Side-chain substitutions in a nanobody designed against YcgR

The starting design is a nanobody (VHH) that sits against strands and loops of the flagellar brake protein YcgR from Thauera aminoaromatica, mainly through its CDR2 and CDR3 loops. All structures and effects on binding come from computation, not from measurement.

Target sequence: MAELSTPSPASPAPLDGGRGDELEKFTLRGARQILQLLQDLITHRGLITAHTGGGHSFMTAVLKVDEERGRVVLDPSPDPQANRRALAAPRLTCVTQLDGIRIQFPLVGLGEGQDKGRPALFAPLPAEMLRLQRREFYRLQVPLAHELSCLLKAEDLARKPVEVSARVIDIGAGGVAVVVPTGAAEFVIGGTLPACRLALPDGEPIELDLEVRNLNRQTQRNGTEQLRVGLRFAALPRAADTRIQRYIFKTERALNAKARGGL

Starting design: DVQLVESGGGLVQAGGSLRLSCAASGFTFSSYAMYWGRQAPGKGREWVSGITSQGGSTFYASSVKGRFTISRDNAKNTLYLQMNNLKPEDTALYYCAREWASFDAYTADYMQHWGQGTQVTVSS

Backbone model:
């Protein structure tokens, strides 16, 4: 039986009722601020996870802002089903990160069309954008070259034990996000995965217990569906915590040095 | 059309028991993990319990662990929540759900609910 199924500190109250005042200080409503933030996302070529509801999402990007018509232009999925879900959704909840800051905004009234002869998705500019500039939400985007993986001890749909090697896409002080092929194992929100192994570059894998915090069936840019699994560190030994923090710090400094050197 | 219909709620004294049911239709019930959640007056939605598609593993919020038992009958397309030793703080509208997107409050608005829920009221 899982002992660590409680919500994370980031989700103690609902967004629609008890958390509105807490989020207000992070909410941008000025038209100029919103346009600048959307332009920053375009300039940095930020990938956006667009949640369509029902545990589905797809990867997209803001291609441009049409100020004259008051709309944003999004990259459609190569998977027609993902596009159909997006067009049928009453709203898209878009989530991304810019310079370590979580950005979230709703799009309503999504339509399809063409932009310079290419298929595109269109929506009115959002009336608000959430910019969560708080240290506890920081997640290092793991460089592909590091090939960080986490071995998950889970079950398949027939209740048989399986080991799934999952690629780590981001890591923070409290957990990791991983991707696995859809159907590789069954994951349950609030479920615990004991004795998983996180492979860092600097030594033996870390044995740790993980708790499933979010699940998204995510349509990748190539149209394939993968499962994104958000995992919390359940009980992290001090030595393991130190290694994780060291990895994050060194990688962040290396990425910053590379960016400055490239100037 | 996906339908989830909750029942079995009611008024009960502290220390009492209730058994909630969720009748599922419009999808292959046995292919999905299922969840119970609740919403107390003036509070956010709270994850209560989850169960794998074949019932092999069950999971509980710490506030209900040892008191609540989730189960399913895939032959009857029905999900259950046995609630024992009920406390006033368990008073809430209880929902079953086919999917639960996240515990993260910032993403809770794309979480799905498929019914009116069933009210549980625990008097002291």
């Amino acid at each position: 039986m899982a002992e660590l199924s409680t919500p994370s500190p980031a989700s103690p109250a609902p967004l629609d009722g008890g958390r509105g005042d807490e989020l207000e200080k992070f909410t941008l409503r000025g038209a100029r601020q919103i346009l600048q933030l959307l332009q920053d996302l375009i300039t940095h070529r930020g990938l956006i996870t667009a949640h369509t509801g029902g545990g589905h999402s797809f990867m997209t990007a803001v291609l441009k802002v049409d100020e004259e018509r008051g709309r944003v232009v999004l990259d459609p999925s190569p998977d027609p089903q993902a596009n159909r879900r997006a067009l049928a959704a009453p709203r898209l909840t878009c989530v991304t990160q810019l310079d370590g800051i979580r950005i979230q905004f709703p799009l309503v009234g999504l339509g399809e069309g063409q932009d310079k002869g290419r298929p595109a998705l269109f929506a009115p500019l959002p009336a608000e954008m959430l910019r969560l500039q708080r240290r506890e939400f920081y997640r290092l985007q793991v460089p592909l070259a590091h090939e960080l993986s986490c071995l998950l001890k889970a079950e398949d749909l027939a209740r048989k034990p399986v080991e799934v090697s999952a690629r780590v896409i981001d890591i923070g002080a409290g957990g990791v996000a991983v991707v696995v092929p859809t159907g590789a194992a069954e994951f349950v929100i609030g479920g615990t995965l004991p004795a998983c192994r996180l492979a860092l570059p600097d030594g033996e894998p870390i044995e740790l217990d993980l708790e499933v915090r979010n699940l998204n069936r995510q349509t990748q840019r190539n149209g394939t569906e993968q499962l994104r699994v958000g995992l919390r560190f359940a009980a992290l030994p001090r030595a393991a915590d130190t290694r994780i923090q060291r990895y994050i710090f060194k990688t962040e400094r290396a990425l910053n040095a590379k960016a400055r050197g490239g100037l | 059309d996906v339908q989830l219909v909750e029942s079995g709620g009611g008024l009960v004294q502290a220390g009492g028991s209730l058994r909630l049911s969720c009748a599922a239709s419009g999808f292959t019930f046995s292919s999905y993990a299922m969840y119970w959640g609740r919403q107390a007056p003036g509070k956010g939605r709270e994850w209560v319990s989850g169960i794998t598609s074949q019932g092999g593993s069950t999971f509980y919020a710490s506030s209900v662990k040892g008191r609540f038992t989730i189960s399913r009958d895939n032959a009857k397309n029905t999900l259950y929540l046995q609630m024992n030793n009920l406390k006033p703080e368990d008073t809430a509208l209880y929902y079953c759900a086919r999917e639960w997107a996240s515990f993260d409050a910032y993403t809770a608005d794309y979480m799905q609910h498929w019914g009116q829920g069933t009210q549980v009221t625990v008097s002291s």

Numbering is sequential along each chain and follows no antibody scheme. The binder's Tyr35, Trp47, Phe59 and Trp100 gather around the target segment from Val188 to Gly191, while its Thr52 and Ser53 meet target Glu186. In CDR3, Phe103 pairs backbones with target Arg213, and Tyr106 lies against target Leu23, Leu132 and Phe137. Binder Asp104 and Asp109 form salt bridges with target Arg102 and Arg91, respectively. Every substitution is in the binder, and each variant is compared with the parent sequence, the best design up to that point.

1. With isoleucine in place of Ala101 and tyrosine in place of Gln112, predicted binding is much weaker. Ala101 grazes target Ile189 and Arg213 to Leu215, and Gln112 rests on target Gly54. The variant cannot be placed reliably on the target. Added bulk may be responsible, at either position or both.

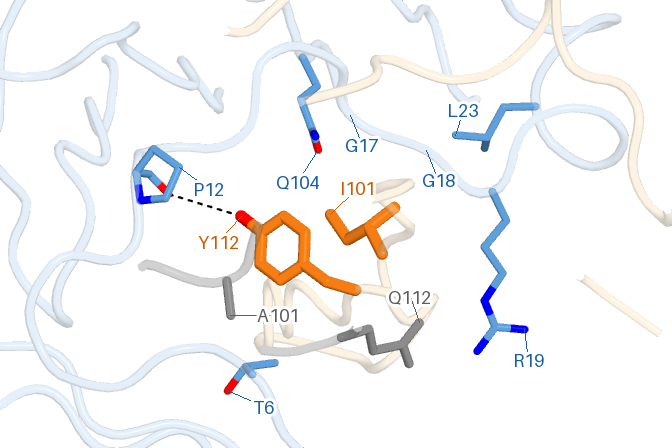
Isoleucine in place of Ala101 and tyrosine in place of Gln112 (old side chains gray, new orange), with the parent overlaid on the variant's pose near target Arg19, Leu23 and Gln104 (blue). Dashes in these pictures mark polar contacts in a single prediction; the text follows the consensus of the predictions, so the two can differ.

2. Threonine in place of Ser53 makes predicted binding much weaker. The serine hydrogen-bonds to target Glu186 through both backbone and side chain, whereas the variant has no dependable pose. Threonine keeps the hydroxyl, so its extra methyl group may disturb the geometry of those bonds.

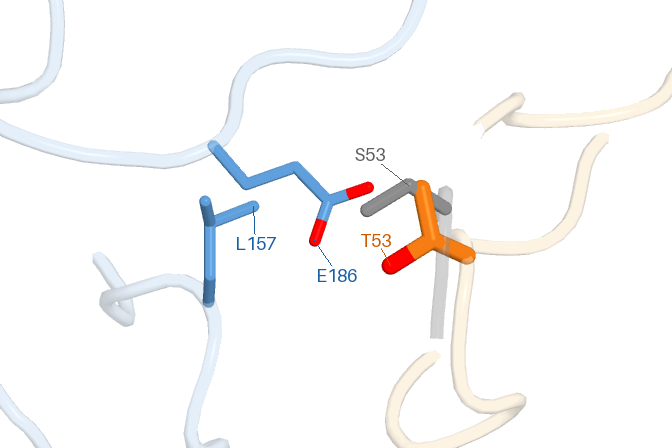
Threonine in place of Ser53, with target Leu157 and Glu186.

3. Glutamine in place of Ser102, together with isoleucine in place of Tyr106, gives far weaker predicted binding. Ser102 only brushes target Arg213 and Asn214, but Tyr106 covers a hydrophobic patch and bonds through its backbone to target Gln104. Losing the ring is a plausible cause, although the substitutions are not separated and the new contacts are uncertain.

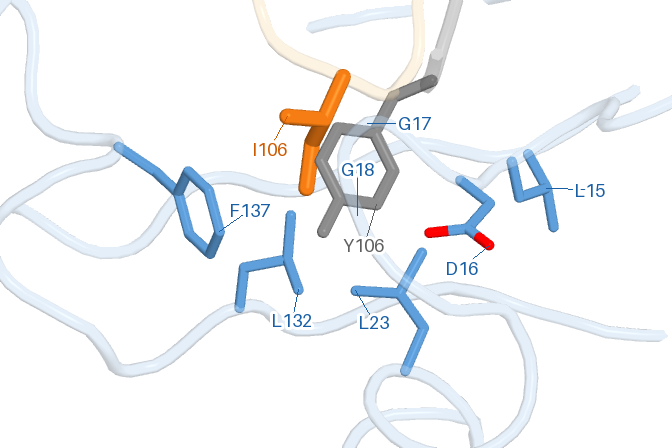
Isoleucine in place of Tyr106, with target Leu23, Leu132 and Phe137.

4. For histidine in place of Ala101 and methionine in place of Tyr106, predicted binding is again much weaker. No trustworthy arrangement of the complex emerges. Flexible methionine may be a poor replacement for a flat ring against target Leu23, Leu132 and Phe137, but the histidine could also be at fault.

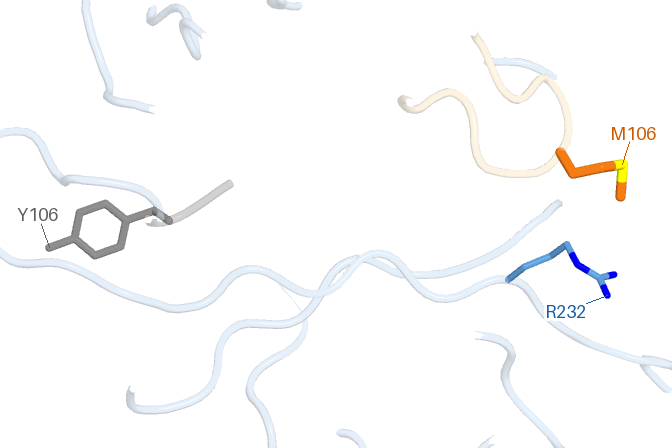
Methionine in place of Tyr106, with the parent overlaid on the variant's pose near target Arg232.

5. With proline in place of Ala101 and isoleucine in place of Thr107, predicted binding is much stronger, and this variant becomes the parent sequence. The binder shifts so that Pro101 meets target Leu15 and binder Tyr110 reaches target Pro90, while binder Asp104 loses its salt bridge. Ile107, like the threonine, only skims target Arg102 and Gln104. Proline may stiffen CDR3 and isoleucine adds hydrophobic surface, but neither can be credited alone.

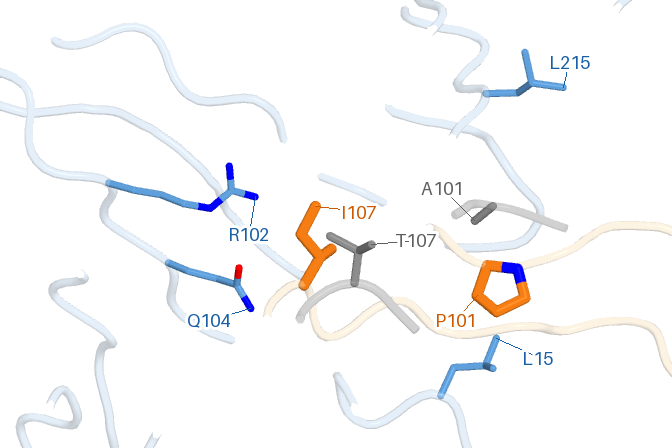
Proline in place of Ala101 and isoleucine in place of Thr107, with target Leu15, Arg102, Gln104 and Leu215.

6. Arginine in place of Asp104 and isoleucine in place of Gln112 leave predicted binding much weaker. In the parent sequence, Asp104 has no stable partner, while Gln112 bonds to the backbone of target Thr52 and lies against target Gly53. The variant's placement is unresolved, and either the charge reversal or the lost amide could account for that.

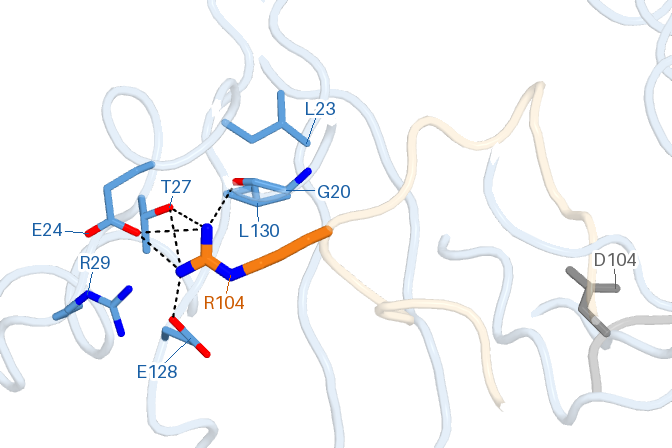
Arginine in place of Asp104, with the parent overlaid on the variant's pose near target Glu24, Arg29 and Glu128.

7. When the binder carries leucine in place of Gly55 and threonine in place of Ile107, predicted binding is far weaker. Both parent residues touch the target only lightly, the glycine at target Arg159, and the variant has no reliable pose, so contacts explain little. CDR2 may need glycine's backbone freedom, or the return to threonine may matter.

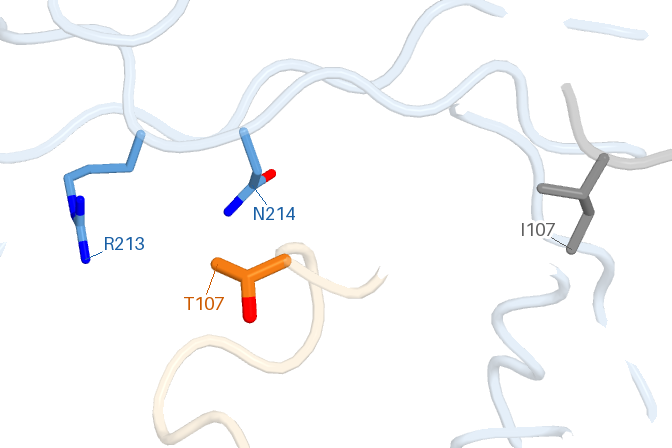
Threonine in place of Ile107, with the parent overlaid on the variant's pose near target Arg213 and Asn214.

8. Serine in place of Thr52 yields much weaker predicted binding. The binder's threonine sits against target Glu186 and Val188, and with serine no convincing complex forms in the model. Only a methyl group is removed, which suggests that it supplies packing or steadies CDR2.

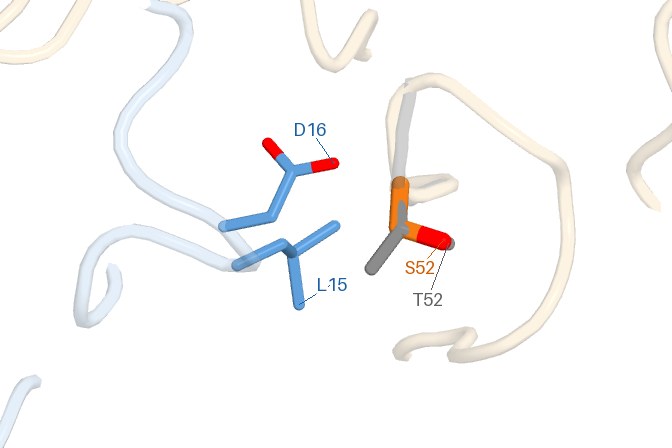
Serine in place of binder Thr52, with the parent overlaid on the variant's pose near target Leu15 and Asp16.

9. With leucine in place of Pro101, predicted binding is much weaker. Proline contacts target Leu15, whereas the leucine variant cannot be positioned with confidence. Since leucine is also nonpolar, proline's restraint on the backbone probably matters more than its hydrophobicity.

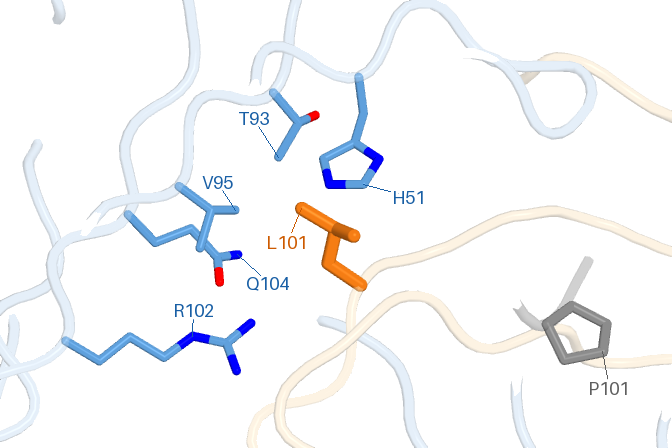
Leucine in place of Pro101, with the parent overlaid on the variant's pose near target His51, Thr93 and Val95.

10. Serine in place of Gln54 and alanine in place of Phe59 make predicted binding stronger, and both are carried forward. Where glutamine leans on target Arg159, serine bonds through its backbone to target Arg159 and Glu186, and through its hydroxyl to Glu186. Position 59 trades target Val188 and Gly191 for Gly190. As the pose moves, binder Thr52 gains a bond to Glu186, binder Ser53 loses one, and binder Trp47 leaves target Ile189. The richer polar network may explain the gain, although the alanine could contribute.

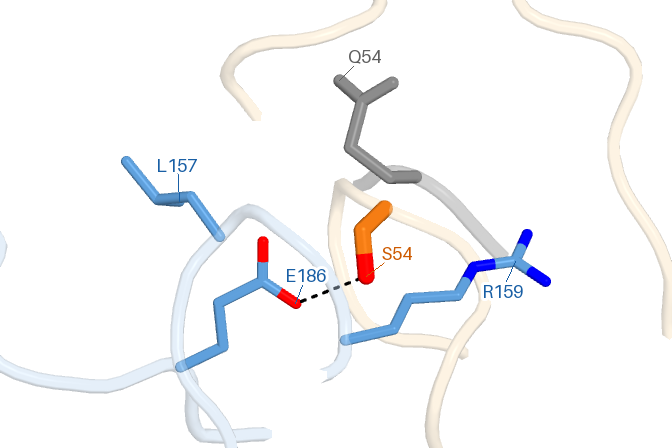
Serine in place of Gln54, with target Leu157, Arg159 and Glu186.

11. With arginine in place of Gln112, predicted binding is essentially unchanged, and the parent sequence is retained. Arginine keeps the contact with target Gly53, adds target Gly54 and Pro90, and bonds to the backbones of target Thr52 and Ala88. However, the accompanying shift separates binder Pro101 from target Leu15 and binder Tyr106 from target Leu23. Gains and losses may cancel.

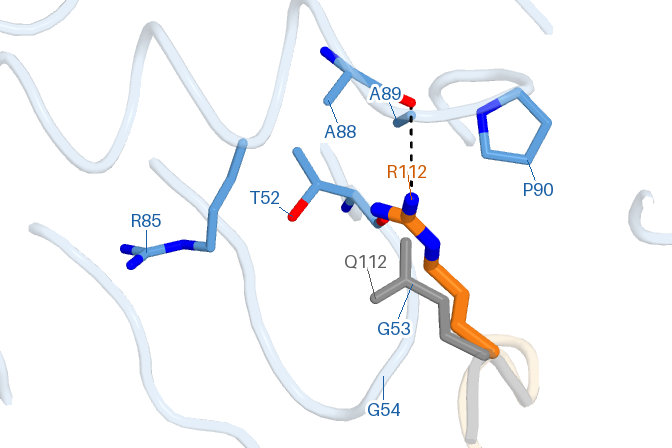
Arginine in place of Gln112, with target Thr52, Gly53, Ala88 and Pro90.

12. Histidine in place of Tyr35 results in far weaker predicted binding. The tyrosine covers target Val188 and Ile189 and hydrogen-bonds to the Ile189 backbone. The variant finds no well-defined pose, probably because the shorter, more polar histidine cannot fill both roles.

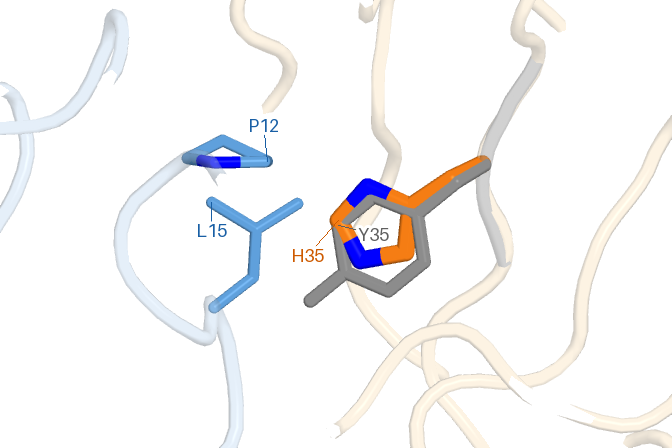
Histidine in place of Tyr35, with the parent overlaid on the variant's pose near target Pro12 and Leu15.

13. For glutamine in place of Asp109, predicted binding is stronger, and the substitution joins the parent sequence. By this stage the aspartate has no salt bridge and makes only glancing contact with target Ala13, Pro14 and His51. Glutamine settles against target His51 and Thr93, which may suit a longer, neutral side chain. In the adjusted pose, binder Ser53 regains its backbone bond to target Glu186 and binder Glu99 bonds to the backbone of target Gly54, though binder Pro101 leaves target Leu15.

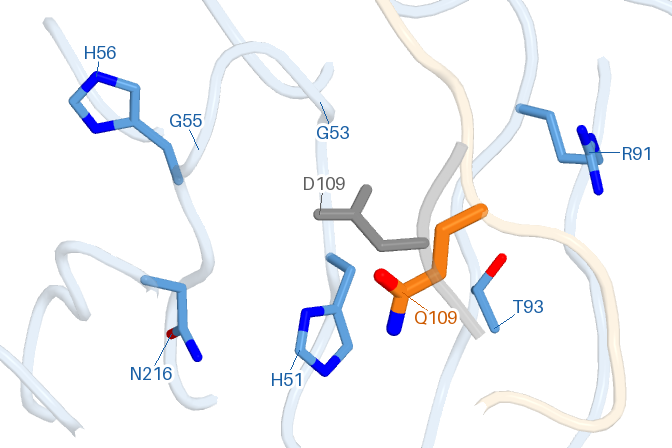
Glutamine in place of Asp109, with target His51, Arg91 and Thr93.

14. With tyrosine in place of Ser102, predicted binding is much weaker. Serine hydrogen-bonds to target Asn214. Tyrosine still touches that residue, reaches target His51 and Val95, and bonds instead to target Arg102 and Arg228. The binder moves, however, and its Ala33 and Phe103 lose their packing against target Val188 to Gly190. The new contacts apparently do not compensate.

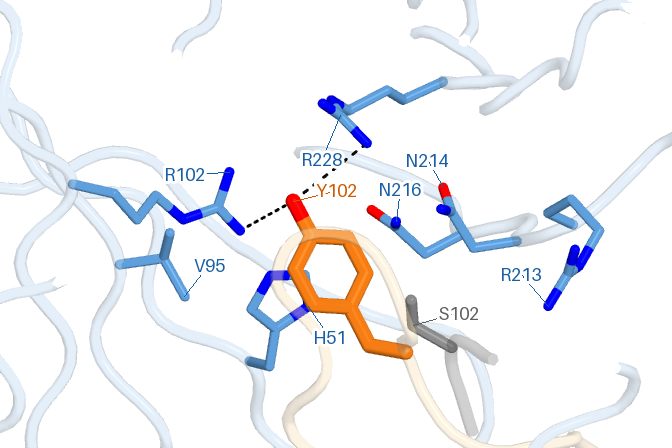
Tyrosine in place of Ser102, with target His51, Val95, Arg102, Asn214 and Arg228.

The best design overall is variant 13, which differs from the start by Ser54, Ala59, Pro101, Ile107 and Gln109 and has much stronger predicted binding. Its interface is modelled with confidence.

Final design: DVQLVESGGGLVQAGGSLRLSCAASGFTFSSYAMYWGRQAPGKGREWVSGITSSGGSTAYASSVKGRFTISRDNAKNTLYLQMNNLKPEDTALYYCAREWPSFDAYIAQYMQHWGQGTQVTVSS

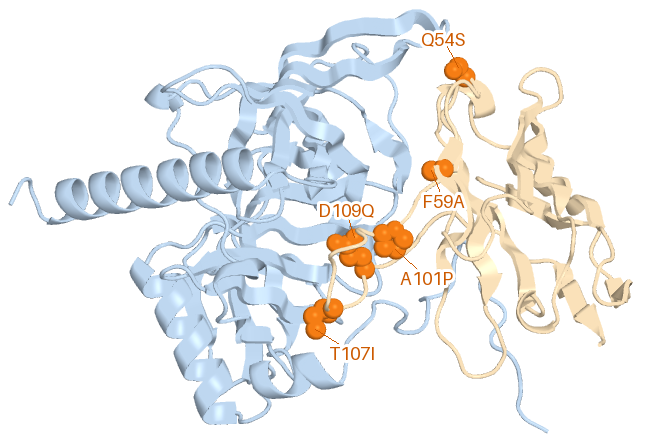
The whole final complex, with the target pale blue, the binder pale orange and side chains that differ from the start as orange spheres.

The predictions favor a binder that holds target Val188 to Gly190 with the aromatic rings of Tyr35 and Phe103, and surrounds target Glu186 with the small hydroxyl side chains of Thr52, Ser53 and Ser54. In CDR3 they favor proline at 101, a small hydrogen-bonding residue at 102 beside target Asn214, and neutral glutamine at 109. Binder Tyr106 covers target Leu23, Leu132 and Phe137, and binder Ile107 ends up against target Phe105, Pro106 and Leu130. The evidence for these two, as for Ser54 and Ala59, comes only from paired substitutions.

The changes to avoid are histidine at binder position 35, leucine at 101, and even one methyl group fewer at 52 or one more at 53. A bulky ring at 102 is also disfavored, as it adds contacts elsewhere while loosening the modelled hold on target Val188 to Gly190.